# Shaping a nanobody against YciM

The target is the heat shock protein YciM from Gammaproteobacteria, and the sequence used here may represent just one domain of it.

Target sequence: MAERLVKLGKEKHRGEIANFWCELALQQMAANDLDKAMALLRKGAAADRTSARVSIMMGRVWMEKGDYAKAVESLERVIDQDKELVGETLEMLQTCYQQLGKTDEWEVFSAPLRGGERRGDRRTDAGADP

The site is a largely helical surface where hydrophobic side chains lie beside acidic ones. The binder is a nanobody, a single antibody domain with three variable loops, CDR1 to CDR3.

Starting nanobody: QVQLVESGGGLVQAGGSLRLSCAASGSTFSPKYMGWYRQAPGKQRDFLAVILSSGSTYYADSVKGRFTISRDNAKNTAYLQMNSLKVEDTAVYYCAAWLSLSEFTVYWGQGTQVTVSS

A model of the two together, with the target as the first chain:
């Protein structure tokens, strides 16, 4: 693992630095210290503003704290950060909207994201349509 | 107050084309999402296409390859180019916009009728 090294240099360090903050935040989440987890995730976001992992974990921490509006803010970033993770965020976003009593808005907001995966010729799950 | 104004609807023969426009009020309104939906009589409103301020687009399978969404961020205007129109495309077409998912508000236009005759 020391030879991990250097992977710092493999990229630009930013993503790997953010991942280290995420690992520390996971430990605090497991200990149910959500405020400390969020503080660590903010350091992760500062290290890499494009990290979808940071955004998803912040969204999860906000959901665990019961602040679903802030969870939605965090999860929305993933749409532009990593197309492969949009599916995971849709389920979390749906939960947030349900908790906020915004189910009608969710029907409008989710349709584009379910049908429009950036991979092009992919089919959406028809069971998600009203 | 945010207002959306659609234009470009009308009567067209099957196989024809129409271009819809949706202008959002005021240069200070900068929606992240602008999209098009339609509703045929007695049916639920269906998603057609959305374009993000980044230029990313998403389409319903039913219109892929026939409809193209675009936007001009400076004018806060979205466009829907509809080609190879079918009688089944007859509906009221609605423009929608929202600033972000965390605003929880969708702004709707009044709708514009598109009628495709055989």
């Amino acid at each position: 693992m020391a030879e991990r090294l250097v992977k710092l240099g493999k990229e630009k360090h930013r993503g790997e630095i953010a991942n280290f903050w995420c690992e520390l935040a996971l430990q605090q989440m497991a200990a149910n210290d959500l405020d400390k987890a969020m503080a660590l995730l903010r350091k992760g976001a500062a290290a890499d503003r494009t990290s979808a992992r940071v955004s998803i974990m912040m969204g999860r921490v906000w959901m665990e704290k019961g602040d679903y509006a802030k969870a939605v803010e965090s999860l929305e970033r993933v749409i532009d950060q990593d197309k492969e993770l949009v599916g995971e965020t849709l389920e979390m976003l749906q939960t947030c909207y349900q908790q906020l009593g915004k189910t009608d808005e969710w029907e409008v907001f989710s349709a584009p994201l379910r049908g429009g995966e950036r991979r092009g010729d992919r089919r959406t799950d028809a069971g998600a349509d009203p | 107050q945010v207002q959306l104004v659609e234009s470009g609807g009308g009567l067209v023969q099957a196989g024809g084309s129409l271009r819809l426009s949706c202008a959002a009020s005021g240069s200070t309104f900068s929606p992240k999402y602008m999209g098009w939906y339609r509703q045929a009589p007695g049916k639920q409103r269906d998603f057609l296409a959305v374009i993000l301020s980044s230029g990313s687009t998403y389409y319903a399978d039913s219109v892929k390859g026939r409809f193209t969404i675009s936007r001009d961020n400076a004018k806060n205007t979205a466009y829907l180019q509809m080609n190879s129109l079918k009688v089944e495309d007859t509906a009221v077409y609605y423009c929608a916009a929202w600033l972000s998912l965390s605003e929880f508000t969708v702004y709707w236009g009044q709708g514009t009728q598109v009628t495709v005759s055989s």

Residues are numbered sequentially along each chain, not by an antibody scheme. All structures and binding effects described here are computed, not measured.

At the start, the nanobody's CDR1 faces the target's Glu76 and Asp80, CDR2 rests on Pro112 and Leu113, and CDR3 stretches from around Ala69 to Phe109. Framework residues also meet the target's Val108, Ala111 and Pro112. Each candidate carries one or more swaps and is compared with the parent, the best design so far.

## The surface from Val108 to Leu113

The first candidate is W98L in CDR3, where the tryptophan lies against the target's Val108 and Phe109. Predicted binding is about the same, and the parent stays. Leucine keeps Phe109 but gives up Val108. The binder's Tyr33 and Val50 also reach Phe109, and its Ser54 hydrogen-bonds to Asp80, while the salt bridge from its Lys32 to Glu76 and some packing on Ala111 and Pro112 disappear. These gains and losses may roughly cancel.

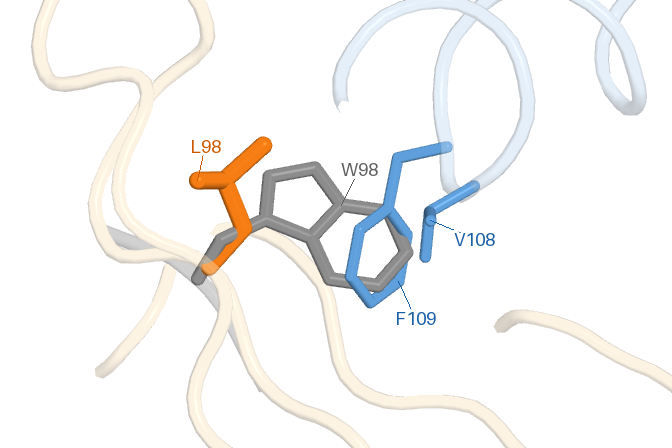
W98L beside Val108 and Phe109, with the old side chain in gray, the new one in orange and target residues in blue. Dashes in these pictures mark polar contacts in a single prediction; the discussion ignores those that don't recur across predictions.

Y58H changes a CDR2 tyrosine that rests on the target's Pro112 and Leu113. The modelled interface holds level, so the swap is not kept. Histidine leaves both partners and meets the target's Lys83 instead. A smaller ring seems able to find compensating contact here.

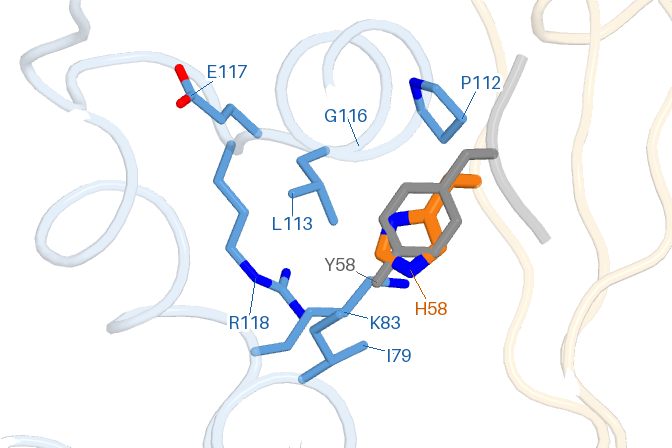
Y58H with the target's Lys83, Pro112, Leu113 and nearby residues.

## CDR2 and the edge of the site

Next comes S56I, at a serine with no lasting contact with the target. This candidate is predicted to bind better and becomes the parent. Isoleucine settles against the target's Ile79. The likely reason is that a small polar side chain has given way to one large and hydrophobic enough to cover an exposed nonpolar spot.

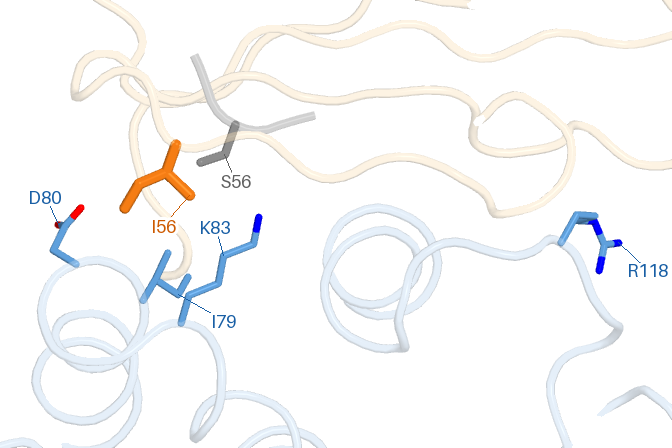
S56I with the target's Ile79, Asp80, Lys83 and Arg118.

In Y58Q+Y59W, the first tyrosine is the one on Pro112 and Leu113, and the second only grazes the target's Gly115 and Gly116. The modelled interface deteriorates, and the pair is dropped. The nanobody shifts on the target, Gln58 merely brushes Pro112 and the two glycines, and Trp59 finds no regular partner. Unlike histidine, glutamine gains no firm replacement contact, which may matter, but either swap could be responsible.

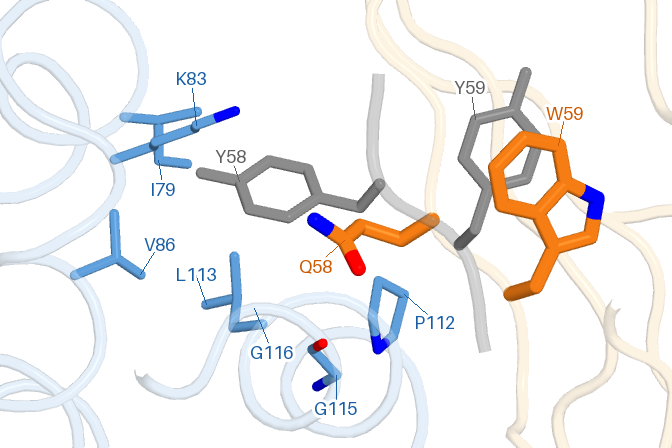
Y58Q+Y59W near the target's Pro112, Leu113, Gly115 and Gly116.

T57E+T105V replaces two threonines: Thr57 in CDR2 has no consistent contact, and Thr105 in CDR3 just skims the target's Phe109. Together the swaps are predicted to boost binding, and both pass into the new parent. Glu57 lies against the target's Arg119, and their backbones form a hydrogen bond, as neighboring strands do. The binder's Ile56 and Tyr58 now contact Arg118, with Tyr58 also hydrogen-bonding to it. Val105 still only skims Phe109.

The new contacts point to CDR2, and an acidic residue plausibly suits this arginine-rich stretch. Still, the hydrogen bond at position 57 uses the backbone rather than the charged group, and neither swap is tested alone.

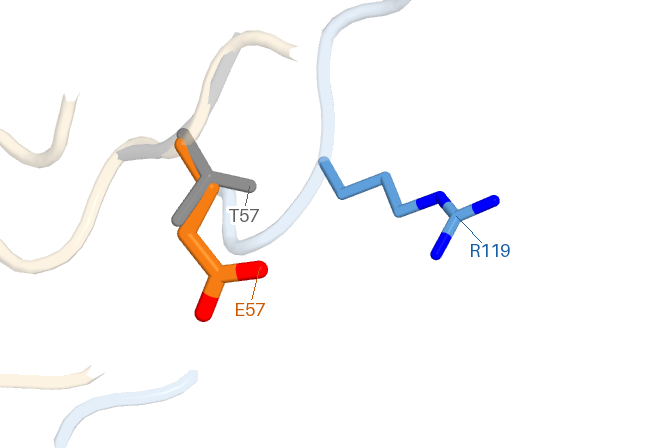
T57E beside the target's Arg119, with the old binder laid onto the new pose.

## CDR3 and CDR1 against the helices

L101V alters a CDR3 leucine whose side chain touches the target's Glu76 and Phe109 and whose backbone hydrogen-bonds to Glu76 and Tyr97. The candidate is predicted to bind worse and is set aside. Valine contacts Val72 and Glu76, but loses Phe109 and the hydrogen bonds. It is shorter than leucine and branches closer to the backbone, so it probably both falls short of Phe109 and disturbs the loop's fit.

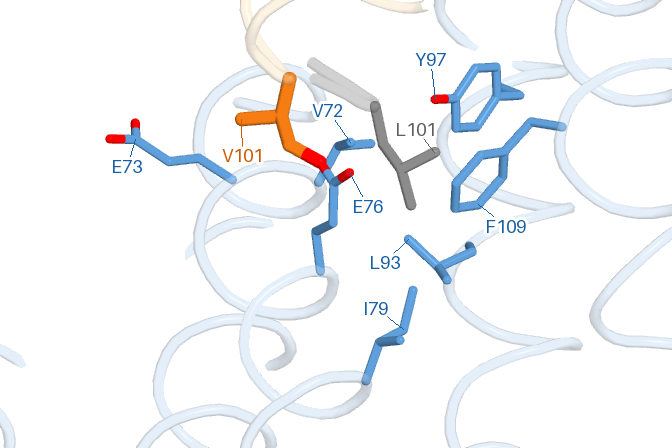
L101V among the target's Val72, Glu76, Tyr97, Phe109 and their neighbors.

V50I+F104K changes Val50, which sits on the target's Pro112, and Phe104, which nestles among its Ala69, Val72, Tyr97, Leu100 and Lys102. Predicted binding falls sharply, so the parent stands. The variant has no reliable modelled position on the target from which to read contacts. Putting a charge into a mostly hydrophobic pocket, beside another lysine, is a plausible cause, although the larger residue at position 50 could contribute.

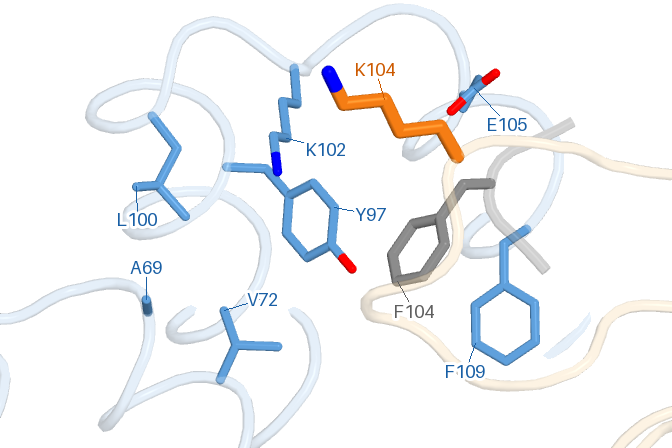
F104K with the target's Ala69, Val72, Tyr97, Leu100, Lys102 and nearby residues.

P31L replaces a CDR1 proline that makes no sustained contact with the target. The swap is predicted to diminish binding greatly and is discarded. Leucine makes no sustained contact either. Elsewhere, the binder's Tyr33 gains Phe109, but its Ser102 loses Val72 and its Val106 loses Val108 and Phe109. Nothing at position 31 directly explains this. Proline restricts the backbone, so it may hold CDR1 in a shape that supports the neighboring CDR3.

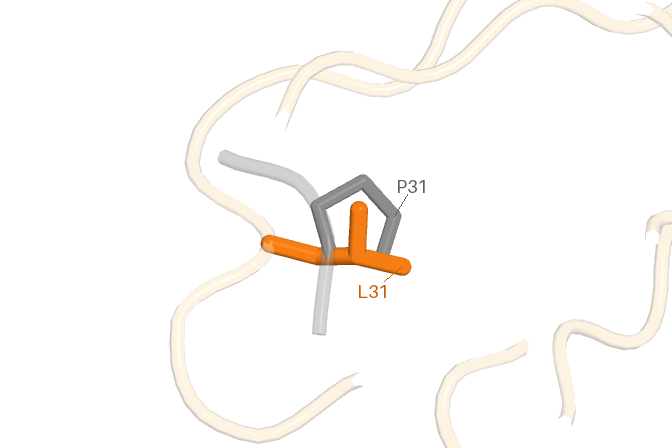
P31L, with no target residue close enough to be drawn.

E57W+L101Y puts large aromatics in place of Glu57, paired with the target's Arg119, and Leu101, which lies on Glu76 and Phe109. This candidate is predicted to bind worse, and neither swap is kept. Tyr101 retains leucine's contacts, reaches Ile79 and Leu113, and hydrogen-bonds to the backbone of Phe109. Trp57, however, trades the Arg119 pairing for the target's Arg118, Asp125 and Gly127.

The nanobody also moves. Its Trp98 gains Pro112, but Ser54 loses its hydrogen bond to Asp80, Ile56 leaves Arg118, and Tyr58 leaves Leu113. The disruption of CDR2 may outweigh the added packing, though either bulky residue could be driving it.

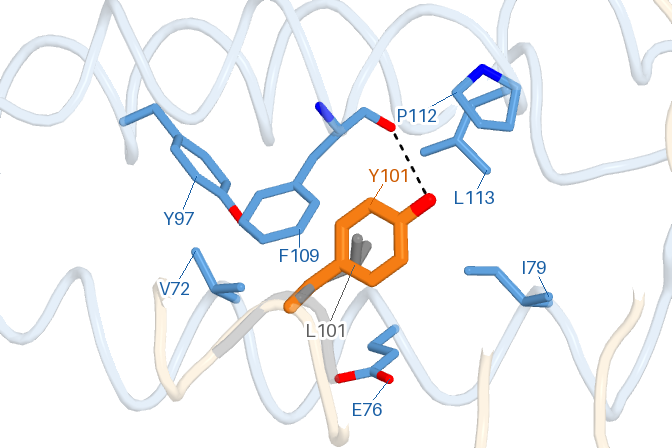
L101Y with the target's Glu76, Ile79, Tyr97, Phe109, Leu113 and nearby residues.

W98V+F104V shrinks two CDR3 aromatics, the tryptophan on the target's Val108 and Phe109 and the phenylalanine in the pocket by Tyr97. The pair is predicted to bind far worse and goes no further. No dependable binding arrangement emerges. Valine is hydrophobic but probably too small to stand in for both rings at once. The earlier tolerance of leucine at position 98 casts suspicion on position 104, without clearing the smaller valine at 98.

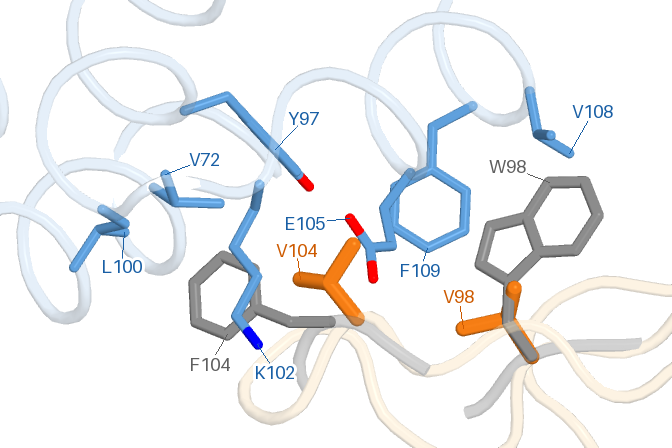
W98V+F104V laid onto the earlier design's pose, near the target's Val72, Tyr97, Leu100, Val108 and Phe109.

## The CDR2 turn and the contact with Glu76

G55K adds a long, charged side chain at a glycine that only brushes the target's Arg119 and Gly120. Predicted binding is essentially unchanged, and the parent remains. Lysine has the same glancing contacts, suggesting that this position has room for a side chain but offers lysine little to hold.

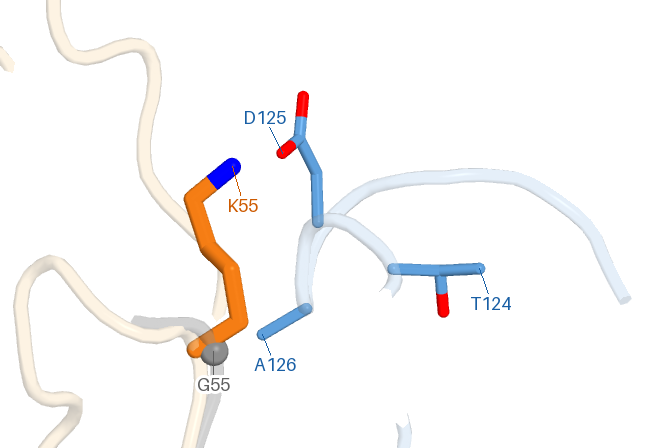
G55K with the target's Thr124, Asp125 and Ala126.

Y33S+F104W makes one aromatic position smaller and another larger. Tyr33 in CDR1 leans on the target's Glu76 and hydrogen-bonds to it, while Phe104 occupies the pocket lined by Val72, Tyr97 and Leu100. The modelled interface deteriorates severely, and the pair is dropped. The nanobody cannot be placed with confidence. Serine may be too short to reach Glu76, tryptophan may be too wide for the pocket, or both may be true.

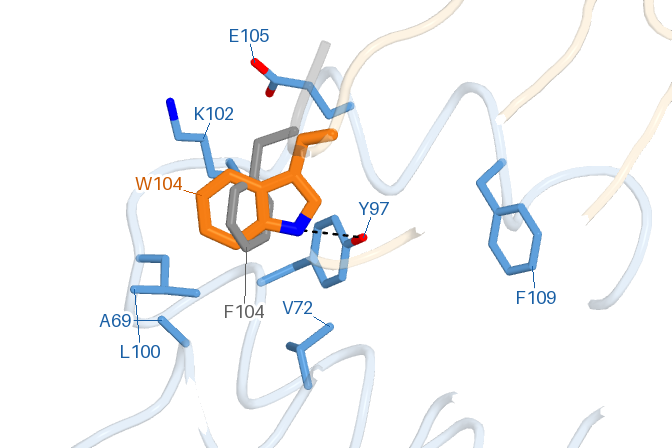
F104W with the target's Ala69, Val72, Tyr97, Leu100, Lys102 and nearby residues.

Y33L+G55T changes the same Glu76-bound tyrosine, along with the glycine skirting Arg119 and Gly120. These swaps are predicted to diminish binding sharply and are not retained. Leu33 contacts Phe109 instead of Glu76, and Thr55 grazes Lys83. The binder's Lys32 and Leu52 gain Ile79, its Ser53 takes over the Asp80 hydrogen bond from Ser54, and its Val106 loses Phe109. Leucine has no hydroxyl to offer Glu76, a likely cost. Yet threonine, branched near the backbone, could strain a turn that accepts lysine.

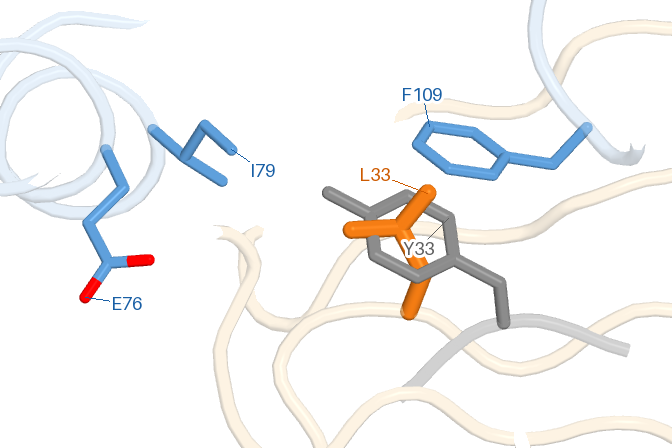
Y33L with the target's Glu76, Ile79 and Phe109.

## CDR3 around Phe109, CDR2 along the strand

L101M+E103D changes the leucine on the target's Glu76 and Phe109, plus a nearby glutamate with no stable contact. The modelled interface improves, making this candidate the parent. Met101 preserves the backbone hydrogen bonds to Glu76 and Tyr97 and the existing packing, and also reaches the target's Leu93 and Trp106. Asp103 remains without a partner. Methionine's long, flexible chain probably extends between the helices without the bulk of a ring, although an indirect effect of E103D cannot be excluded.

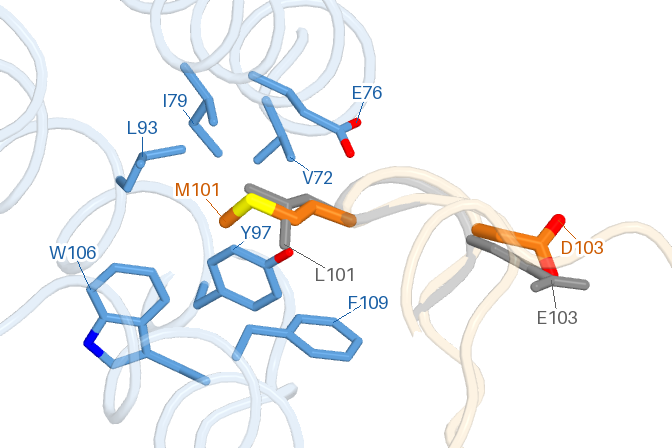
L101M+E103D with the target's Glu76, Leu93, Tyr97, Trp106, Phe109 and nearby residues.

Y59W+V106N touches both regions. By now Tyr59 forms a backbone-to-backbone hydrogen bond with the target's Glu117 and rests on Arg119, while the binder's Val106 covers Val108 and Phe109. The candidate is predicted to bind much worse, leaving the parent in place. Trp59 keeps tyrosine's contacts, but Asn106 only brushes the target's Glu105 and Val108. The binder's Lys32 gains a salt bridge to Glu76, while its Ser54 loses Asp80, Lys64 loses Glu117 and Ser102 loses Val72. A polar amide on a hydrophobic patch is the likelier culprit, though Y59W has now appeared in two candidates with poorer predictions.

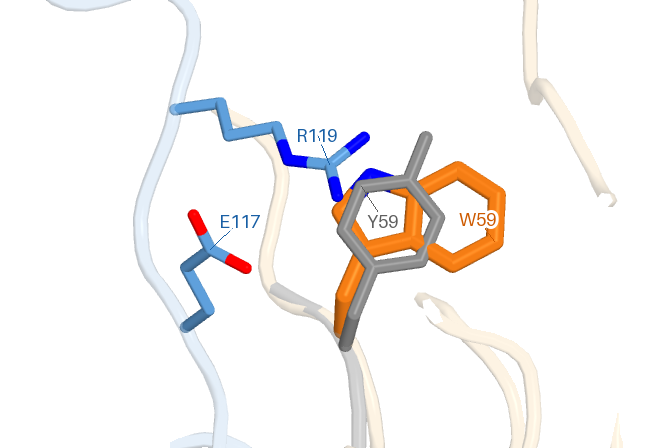
Y59W beside the target's Glu117 and Arg119.

## The resulting complex

The best design overall carries S56I+T57E+L101M+E103D+T105V. It is predicted to bind far better than the starting nanobody, and its interface is modelled with confidence.

Final nanobody: QVQLVESGGGLVQAGGSLRLSCAASGSTFSPKYMGWYRQAPGKQRDFLAVILSSGIEYYADSVKGRFTISRDNAKNTAYLQMNSLKVEDTAVYYCAAWLSMSDFVVYWGQGTQVTVSS

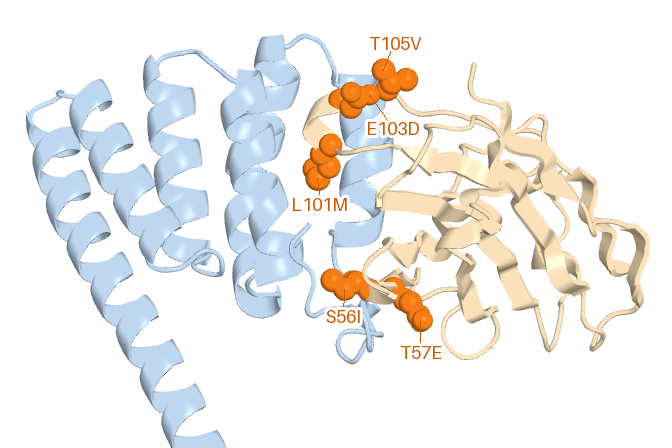
The whole final complex, with the target in pale blue, the binder in pale orange and the side chains that differ from the start as orange spheres.

## What this target wants from a binder

The predictions favor a hydrophobic CDR3 fitted closely to the helices. Binder position 101 suits a long, flexible side chain such as methionine, with its backbone bonded to the target's Glu76 and Tyr97. Phenylalanine is the safest choice at 104, although every alternative came with a second swap. Over the target's Val108 and Phe109, the models favor valine at binder position 106 and accept tryptophan or leucine at 98.

In CDR1, they favor Pro31, apparently for loop shape, and Tyr33 for its hydrogen bond to the target's Glu76. In CDR2, they favor isoleucine at 56, with Glu57 and Tyr59 pairing their backbones with the target's Glu117 to Arg119 strand and Tyr58 contacting Arg118. Position 55 accepts lysine with no predicted gain.

The predictions argue against valine at 101, leucine at 31 and, less directly, polar or charged side chains on the hydrophobic patches. They also discourage added bulk that gains local contacts while pulling CDR2 out of place.